The target is the thiamine biosynthesis protein ThiS from Actinomycetota.

Target sequence: MIVVVNERRVEVEEQTTVAALLQSLGFPDRGIAVALDLAVLPRSDWATELSEGDRLEVVTAVQGG

Starting antibody Fv: VH: EVQLVQSGAEVKKPGASVKVSCKASGYTFTSYGIHWVRQAPGQGLEWIGYISIRFDKTTYARKFQGRVTMTADTSTSTVYMELSSLRSEDTAVYYCARNLSREFTALLYWGQGTLVTVSS VL: DVQVTQSPSSLSASVGDRVTITCRSSQSSGLNILPRPPSWYLHKPGKAPQLLIYEGSNRLSGVPDRFSGSGSGTDFTLTISSLQPEDFATYYCQQLLFPIFTFGQGTKVEIK

In silico complex, binder last:
């Protein structure tokens, strides 16, 4: 199935969780904020399974801009 | 066909609350959130906030934080927006709107609008 | 808070003119993100806003090809290549600056 991560289309297996996707794309498990369906998703909810066409926003806390 | 049908016009006094409904049809209600946008007379469009029905989570614009509450009733496919401590500057047409798709966040589907008049 | 500023606030133009409206967002945060490309709406009194362009340059099906969106970074434009009588309206850009949606203040396009 296809999901969108920060405007990039990504193919994933069915039943892929947010956590699994983040790991496969190399995002750290700390210092990031995640939204799915425009809802901020706390880490405790990262076991959520993705659906076709889901939009995931991932933001890293970058200091020193 | 996606439709958003809103409740009728309201007249309120300053300090009161108003609760506007938005009944959705033509799609899987829990698959999309609902935005609320208003336009006061002679003013531009103003985003109020968003409710994710899938996750039962809300995000509000800073200006409305503490005065607005958005809820959903999945049994009736209806979203509500309640605005409290009304002032005359809250007189506006209030719209509910849904995203074009789950991939694209642009607002394609709009309710017909609900006029809320706040007068002393 | 993030501000989205349109320019100009209003303009007068003749049928057939090329019209350009700009949308600029302020960029401030401990989160290092660029604003998403904006969506563009047409709004006439008594009607709900009408989507024209979504996410930068994608024209909605049924929208005439005289409407186009472009830009990058914090600066984006809506162009109407040849203004028609039905195009006088107020135009809004709207951006997502995670997690907040923000509309520009609007640009009123009047027929001269």
């Amino acid at each position: 199935m296809i999901v969108v991560v920060n405007e990039r289309r990504v193919e994933v297996e069915e039943q892929t969780t947010v956590a699994a996707l983040l790991q496969s794309l190399g995002f750290p498990d700390r210092g990031i904020a995640v939204a799915l369906d425009l809802a901020v998703l706390p880490r405790s909810d990262w076991a959520t399974e993705l659906s076709e066409g889901d939009r995931l926003e991932v933001v890293t806390a970058v200091q020193g801009g | 066909e996606v439709q958003l049908v809103q409740s009728g016009a309201e007249v309120k006094k300053p300090g009161a609350s108003v609760k506007v409904s938005c009944k959705a049809s033509g799609y899987t209600f829990t698959s999309y959130g609902i935005h609320w946008v208003r336009q006061a007379p002679g003013q531009g469009l103003e985003w109020i906030g968003y409710i994710s029905i899938r996750f039962d989570k809300t995000t509000y614009a800073r200006k409305f934080q503490g005065r607005v509450t958005m809820t959903a009733d999945t049994s009736t496919s209806t979203v509500y927006m309640e605005l409290s401590s009304l002032r005359s500057e809250d007189t506006a047409v209030y719209y509910c709107a849904r995203n074009l798709s789950r991939e694209f966040t642009a607002l394609l589907y709009w309710g017909q609008g609900t006029l809320v008049t706040v007068s002393s | 808070d993030v501000q989205v500023t349109q320019s100009p606030s209003s303009l007068s133009a003749s049928v057939g003119d090329r019209v350009t409206i700009t949308c600029r967002s302020s960029q401030s945060s401990g989160l290092n993100i660029l604003p998403r490309p904006p969506s563009w709406y047409l709004h006439k009194p008594g009607k709900a806003p009408q989507l024209l362009i979504y996410e930068g340059s994608n024209r909605l099906s049924g929208v005439p090809d005289r409407f186009s969106g472009s830009g990058s970074g914090t600066d984006f434009t809506l162009t109407i290549s040849s203004l028609q009588p039905e195009d006088f309206a107020t135009y809004y850009c709207q951006q997502l600056l995670f997690p907040i949606f923000t509309f520009g203040q609007g640009t009123k396009v009047e027929i001269k």

All structures and binding effects described here, however plausible, are computed rather than measured.

## Mutant 1

Heavy Arg54→Gln (numbering is sequential along each chain) replaces a CDR-H2 residue that forms a salt bridge with target Asp54. Predicted affinity falls far below that of the starting design, which remains the running best. The mutant has no reliable modelled pose. Glutamine is polar but neutral, so the missing charge pair is a likely cause.

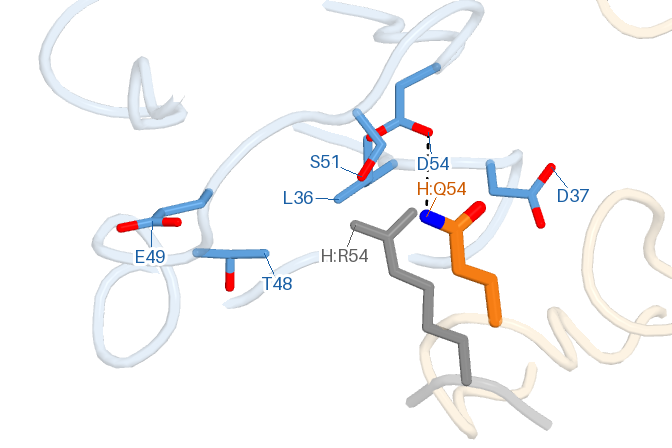
Heavy Arg54→Gln, with the old side chain in gray, the new one in orange, and target residues including Asp37, Glu49 and Asp54 in blue. Each close-up shows one of several predicted models, with close polar atoms joined by dashes; the text goes by what most predictions agree on, which may be fewer bonds.

## Mutant 2

Heavy Arg54→Ser exchanges the same partner of target Asp54 for a much shorter residue. This mutant is also predicted to bind far worse, and its placement is uncertain. Together, the neutral replacements suggest that this acidic loop of the target calls for arginine's charge, its reach, or both.

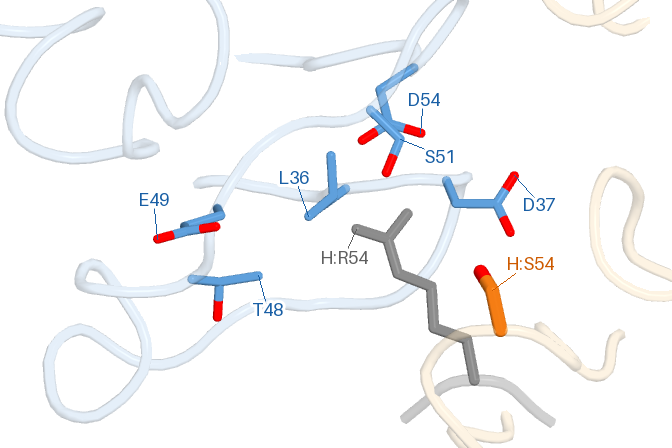
Heavy Arg54→Ser beside target Asp37, Glu49 and Asp54.

## Mutant 3

Heavy Ser52→Thr, heavy Lys57→Val and light Phe98→Pro are made together. In CDR-H2, the serine grazes target Ala39 and the lysine rests against it, while the CDR-L3 phenylalanine covers target Ala33, Val34, Ala35, Glu57 and Val59. Predicted affinity falls sharply, and no dependable pose emerges. Removing an aromatic ring from this largely nonpolar strand surface is plausibly costly, but the effects of the edits cannot be separated.

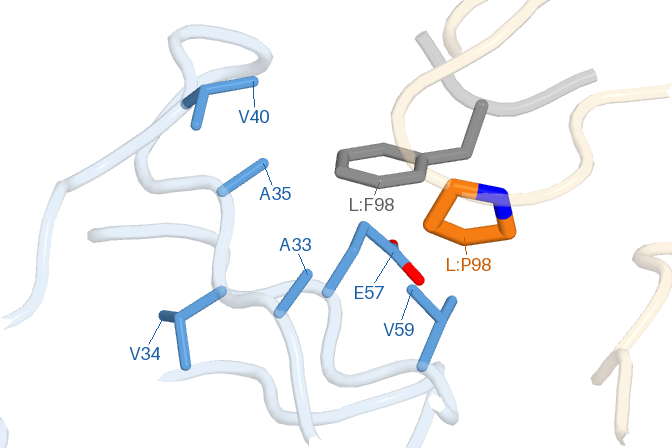
Light Phe98→Pro with target Ala33, Val34, Ala35 and Val59.

## Mutant 4

This mutant combines heavy Arg54→Ser, heavy Arg102→Ser and light Pro99→Trp. The arginines pair with target Asp54, heavy Arg102 in CDR-H3 also hydrogen-bonds to the backbone of target Glu52, and the CDR-L3 proline lies against target Val40. The combination is predicted to bind far worse, with no trustworthy pose. Since heavy Arg54→Ser causes a large fall by itself, little can be inferred about the other edits.

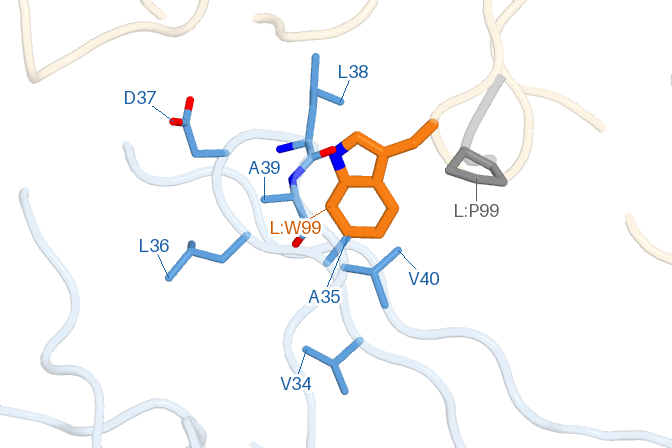
Light Pro99→Trp, superimposed on the earlier design's pose, near target Leu38, Ala39 and Val40.

## Mutant 5

Heavy Glu103→Ser alters a CDR-H3 residue that touches target Val4, forms a salt bridge with target Arg9 and hydrogen-bonds through its backbone to target Arg55. Predicted affinity rises, and the mutant becomes the running best. Serine gives up the side-chain contacts, keeps the backbone bond and adds a hydrogen bond to the backbone of target Gly53. A small polar residue may fit the target's main chain well enough to outweigh the lost salt bridge.

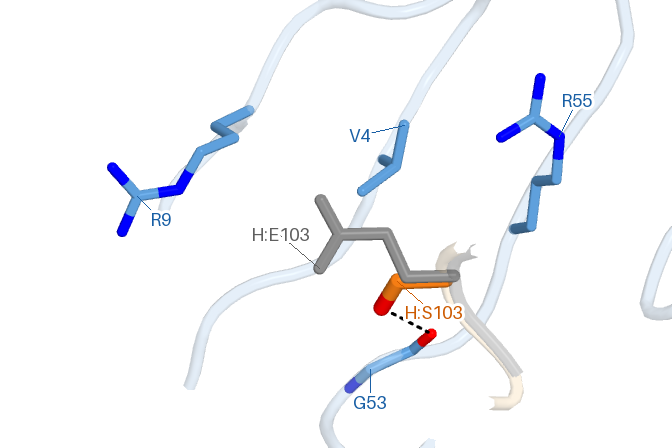
Heavy Glu103→Ser among target Val4, Arg9, Gly53 and Arg55.

## Mutant 6

Heavy Tyr50→Asn removes a CDR-H2 side chain that leans on target Leu38 and hydrogen-bonds to the backbone of target Asp37. Predicted affinity is essentially unchanged, and tyrosine is kept. Asparagine only brushes target Leu38, while light Leu31 and Asn32 lose touch with target Val59 and Val62, respectively. These contacts apparently contribute little here.

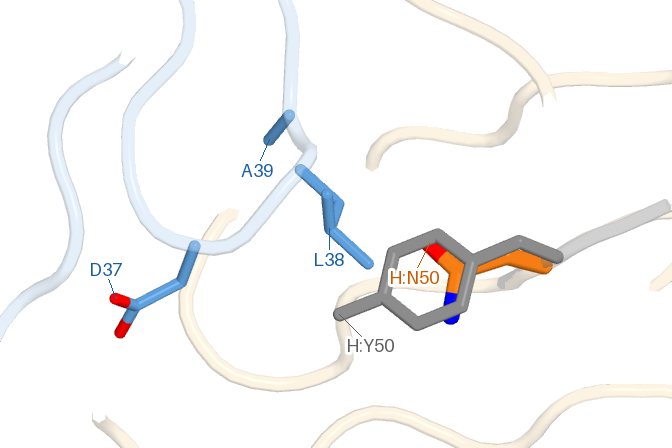
Heavy Tyr50→Asn next to target Asp37, Leu38 and Ala39.

## Mutant 7

Light Arg36→Tyr changes a CDR-L1 residue that hydrogen-bonds to target Asn6 and forms salt bridges with target Glu7 and Glu57, while lying near the like charge of target Arg55. The mutant is predicted to bind far worse than the running best. Without a credible pose the cause is unclear: the lost polar contacts may matter, or a rigid, bulky ring may fit poorly among these charged residues.

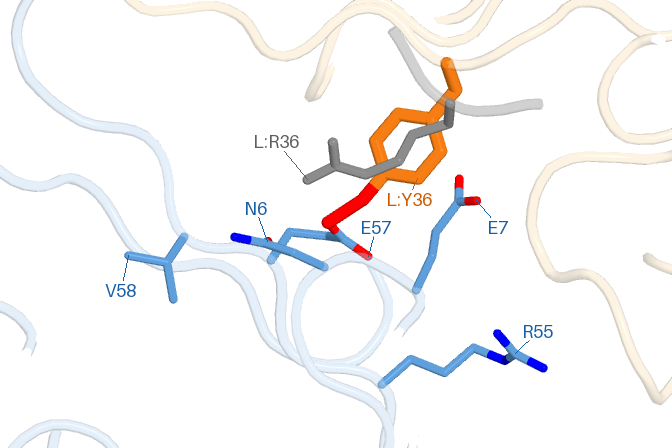
Light Arg36→Tyr with target Asn6, Glu7, Arg55 and Glu57.

## Mutant 8

Heavy Arg102→His replaces the CDR-H3 arginine that engages target Asp54 and the backbone of target Glu52. A steep fall in predicted affinity follows, and the complex cannot be modelled with confidence. Histidine is shorter and mostly neutral, so it probably cannot maintain contacts on which the current running best seems to rely.

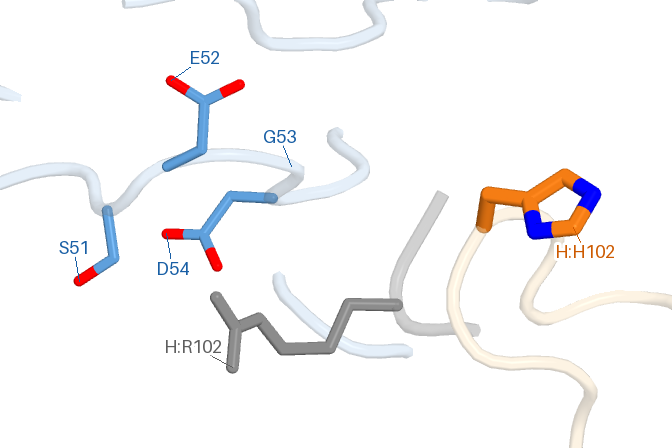
Heavy Arg102→His, superimposed on the earlier design's pose, near target Glu52 and Asp54.

## Mutant 9

Heavy Arg102→Asn substitutes a small amide for the same link to target Glu52 and Asp54. Again predicted affinity falls greatly, so arginine stays. No reliable pose is available, but the result suggests that, in this background, a short hydrogen-bonding group cannot stand in for a long, charged one.

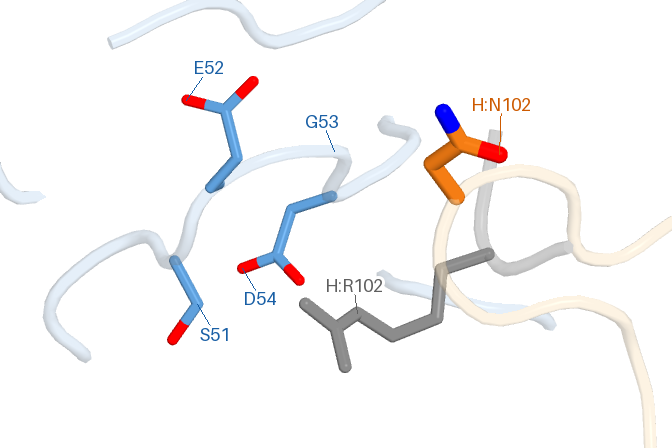
Heavy Arg102→Asn beside target Ser51, Glu52, Gly53 and Asp54.

## Mutant 10

Light Pro99→Thr replaces a CDR-L3 proline that now only skims target Val40. The mutant is predicted to bind better and becomes the running best. Threonine settles against target Leu38, heavy Phe104 meets target Leu38 and Arg55, and light Asn32 gains a hydrogen bond to the backbone of target Thr60. Meanwhile, heavy Arg102 releases target Glu52 and Asp54, and heavy Ser103 loses its bond to target Gly53. Lifting proline's backbone constraint may let the whole interface reseat.

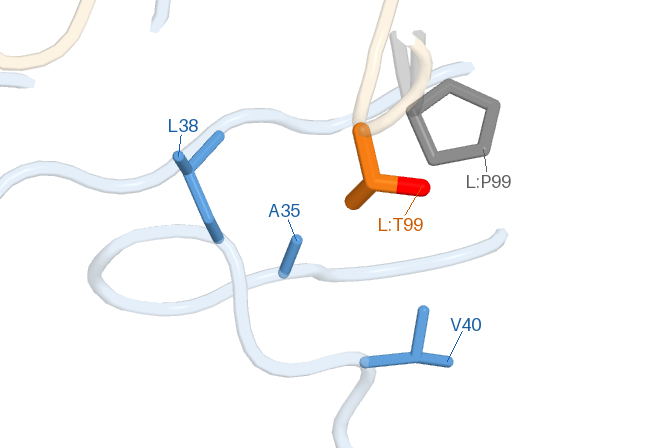
Light Pro99→Thr with target Ala35, Leu38 and Val40.

## Mutant 11

Light Phe98→Gln puts a polar side chain where the ring spans target Ala33, Val34, Ala35, Val40, Glu57 and Val59. Predicted affinity falls by a wide margin. Of that patch, glutamine reaches only target Val59. Light Asn32 also loses its new bond to target Thr60, although light Arg36 regains target Asn6. Broad hydrophobic coverage by the phenylalanine therefore appears to anchor the interface.

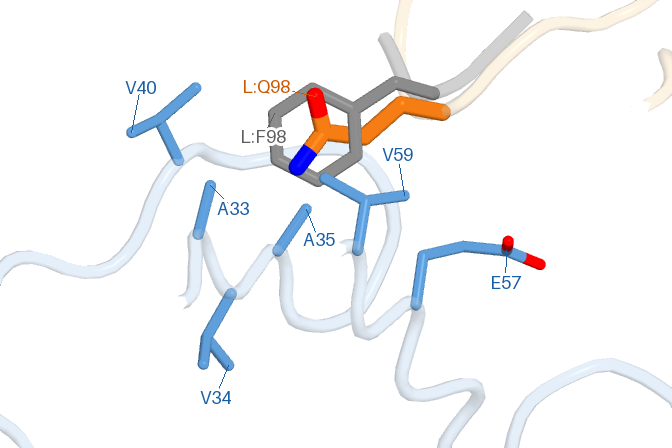
Light Phe98→Gln with target Ala33, Val34, Ala35, Val40, Glu57 and Val59.

## Mutant 12

Light Asn32→Gly strips the side chain from a CDR-L1 residue that contacts target Val59 and Thr60, bonding to the latter's backbone through its own side chain and main chain. The mutant is predicted to bind worse and is set aside. Glycine scarcely reaches target Thr60, though heavy Phe104 gains contact with target Glu57. Lost hydrogen bonds and a more flexible loop could each contribute.

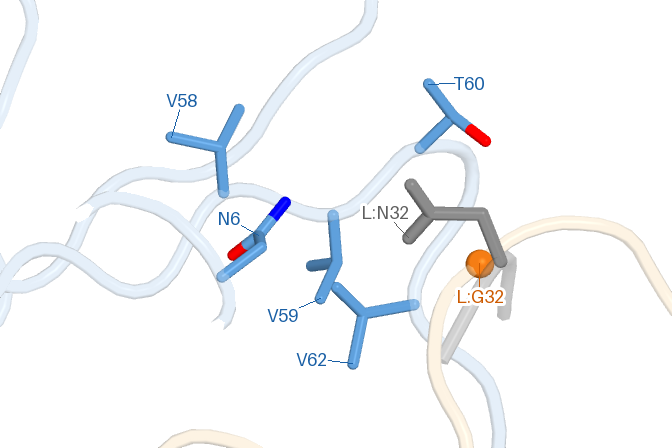
Light Asn32→Gly near target Val59, Thr60 and Val62.

## Mutant 13

Heavy Phe55→Val shrinks a CDR-H2 side chain lying across target Leu36, Ala39 and Thr48. Predicted affinity holds roughly level, and the running best stands. Valine retains only target Leu36. Heavy Ser52 gains a hydrogen bond to target Asp37 as heavy Arg54 loses a salt bridge to it, and light-chain contacts with target Val40 and Thr60 diminish. The remaining hydrophobic contact and the new bond may offset these losses.

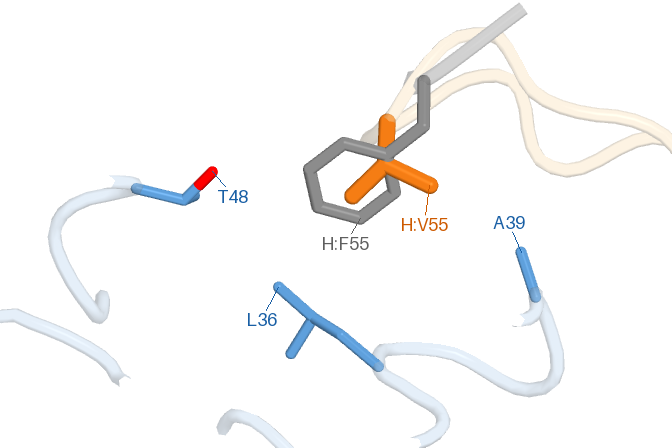
Heavy Phe55→Val beside target Leu36, Ala39 and Thr48.

## Mutant 14

Heavy Arg102→Lys, heavy Thr105→Pro and light Arg36→Ser come together. Neither CDR-H3 residue has a persistent target contact at this stage, while light Arg36 pairs with target Glu7 and Glu57, close to target Arg55. Predicted affinity rises, and all three edits enter the running best.

Heavy Pro105 rests on target Arg55, whereas the lysine and serine make only glancing contacts. Heavy Ser103 and Lys57 gain hydrogen bonds to the backbones of target Gly53 and Val40, respectively. Heavy Phe104 leaves target Leu38 and Arg55, and heavy Arg54 loses its salt bridge to target Asp37. Proline may stiffen CDR-H3, and serine may relieve repulsion from target Arg55, but no single edit can be credited.

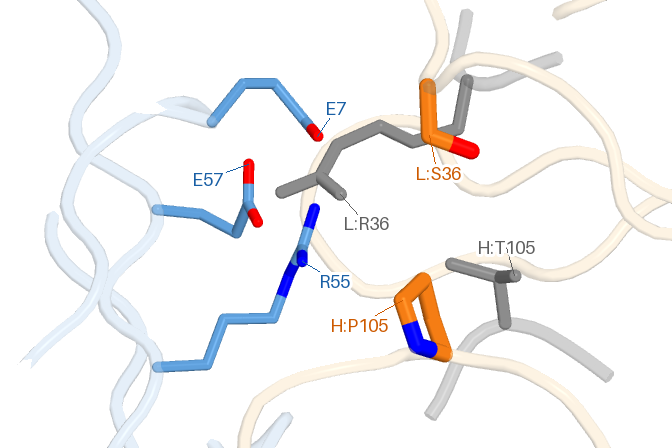
Light Arg36→Ser and heavy Thr105→Pro with target Glu7, Arg55 and Glu57.

## Mutant 15

Heavy Tyr50→Val replaces a tyrosine that now contacts target Asp37 and Leu38 and hydrogen-bonds to the aspartate's side chain and backbone. The mutant is predicted to bind about as well, and is not carried forward. Valine still touches target Leu38, heavy Arg54 regains target Asp37, and heavy Lys102 engages target Glu52 and Gly53. As with asparagine, the tyrosine's hydrogen bonds seem dispensable.

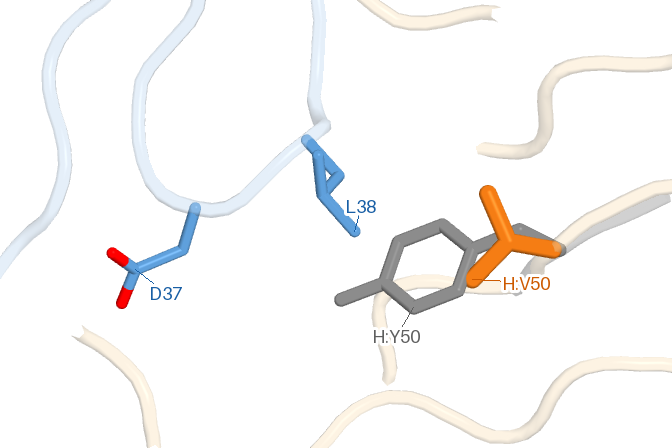
Heavy Tyr50→Val next to target Asp37 and Leu38.

## Mutant 16

Light Phe101→Trp enlarges a CDR-L3 ring that sits against target Leu38. Predicted affinity hardly moves, so phenylalanine remains. Tryptophan keeps that contact, but light Leu96 loses it and light Thr99 shifts to target Ala39. Light Asn32 gains a hydrogen bond to target Thr60, while heavy Lys57 loses its bond to target Val40. The larger ring seems merely to redistribute contacts.

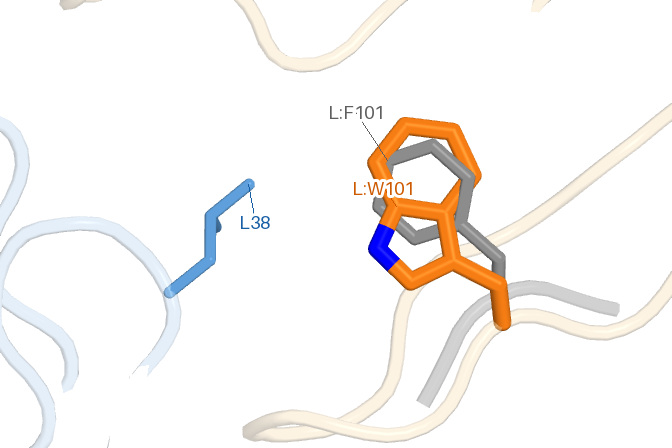
Light Phe101→Trp beside target Leu38.

## Mutant 17

Heavy Lys102→His changes a residue that lightly brushes the target from Ser51 to Arg55. There is no appreciable change in predicted affinity, and lysine is retained. Histidine contacts target Asp37, and heavy Lys57 loses its bond to target Val40. The contrast with mutant 8 suggests that this position becomes tolerant once the interface stops depending on its salt bridge.

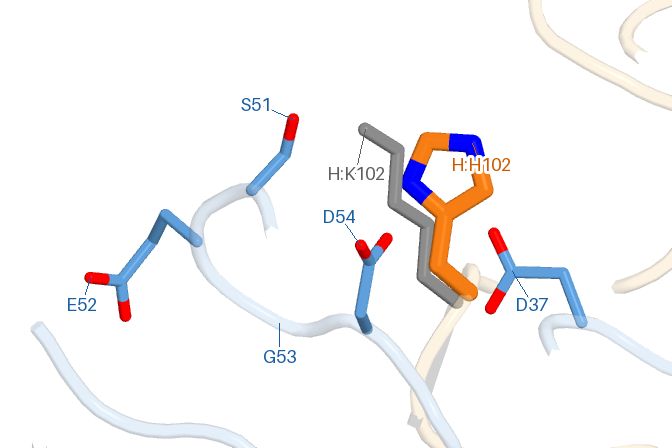
Heavy Lys102→His near target Asp37, Glu52 and Asp54.

## The final design and the target's preferences

The best design overall is mutant 14, which is predicted to bind far better than the start. It carries heavy Arg102→Lys, Glu103→Ser and Thr105→Pro, with light Arg36→Ser and Pro99→Thr.

Final sequence: VH: EVQLVQSGAEVKKPGASVKVSCKASGYTFTSYGIHWVRQAPGQGLEWIGYISIRFDKTTYARKFQGRVTMTADTSTSTVYMELSSLRSEDTAVYYCARNLSKSFPALLYWGQGTLVTVSS VL: DVQVTQSPSSLSASVGDRVTITCRSSQSSGLNILPSPPSWYLHKPGKAPQLLIYEGSNRLSGVPDRFSGSGSGTDFTLTISSLQPEDFATYYCQQLLFTIFTFGQGTKVEIK

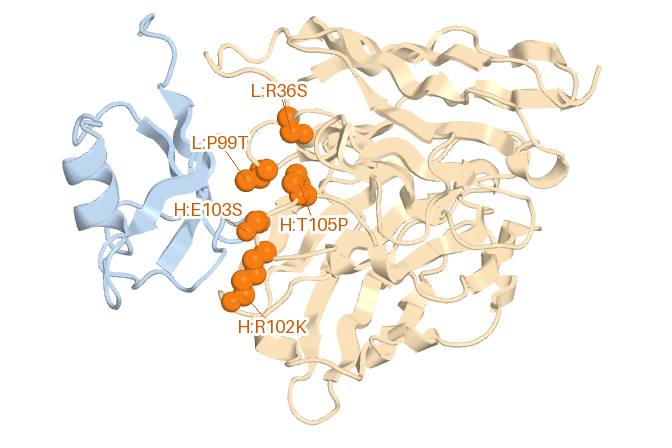
The final complex, with the target in pale blue, the binder in pale orange and side chains that differ from the start as orange spheres.

The predictions favor an aromatic residue at light 98, covering the target's nonpolar strand surface, and a long, positive side chain at heavy 54, facing target Asp54. Around these anchors, they prefer a small polar residue at heavy 103 that bonds to the target's backbone, and threonine at light 99, which joins light Leu96 and Phe101 around target Leu38. Heavy Lys102, heavy Pro105 and light Ser36 are supported only as a set. Heavy 50, heavy 55 and light 101 tolerate the replacements tried, without gain.

The predictions disfavor neutral residues at heavy 54, loss of the ring at light 98, glycine at light 32 and tyrosine at light 36. They also argue against a shorter, uncharged residue at heavy 102 for as long as that position pairs with target Asp54.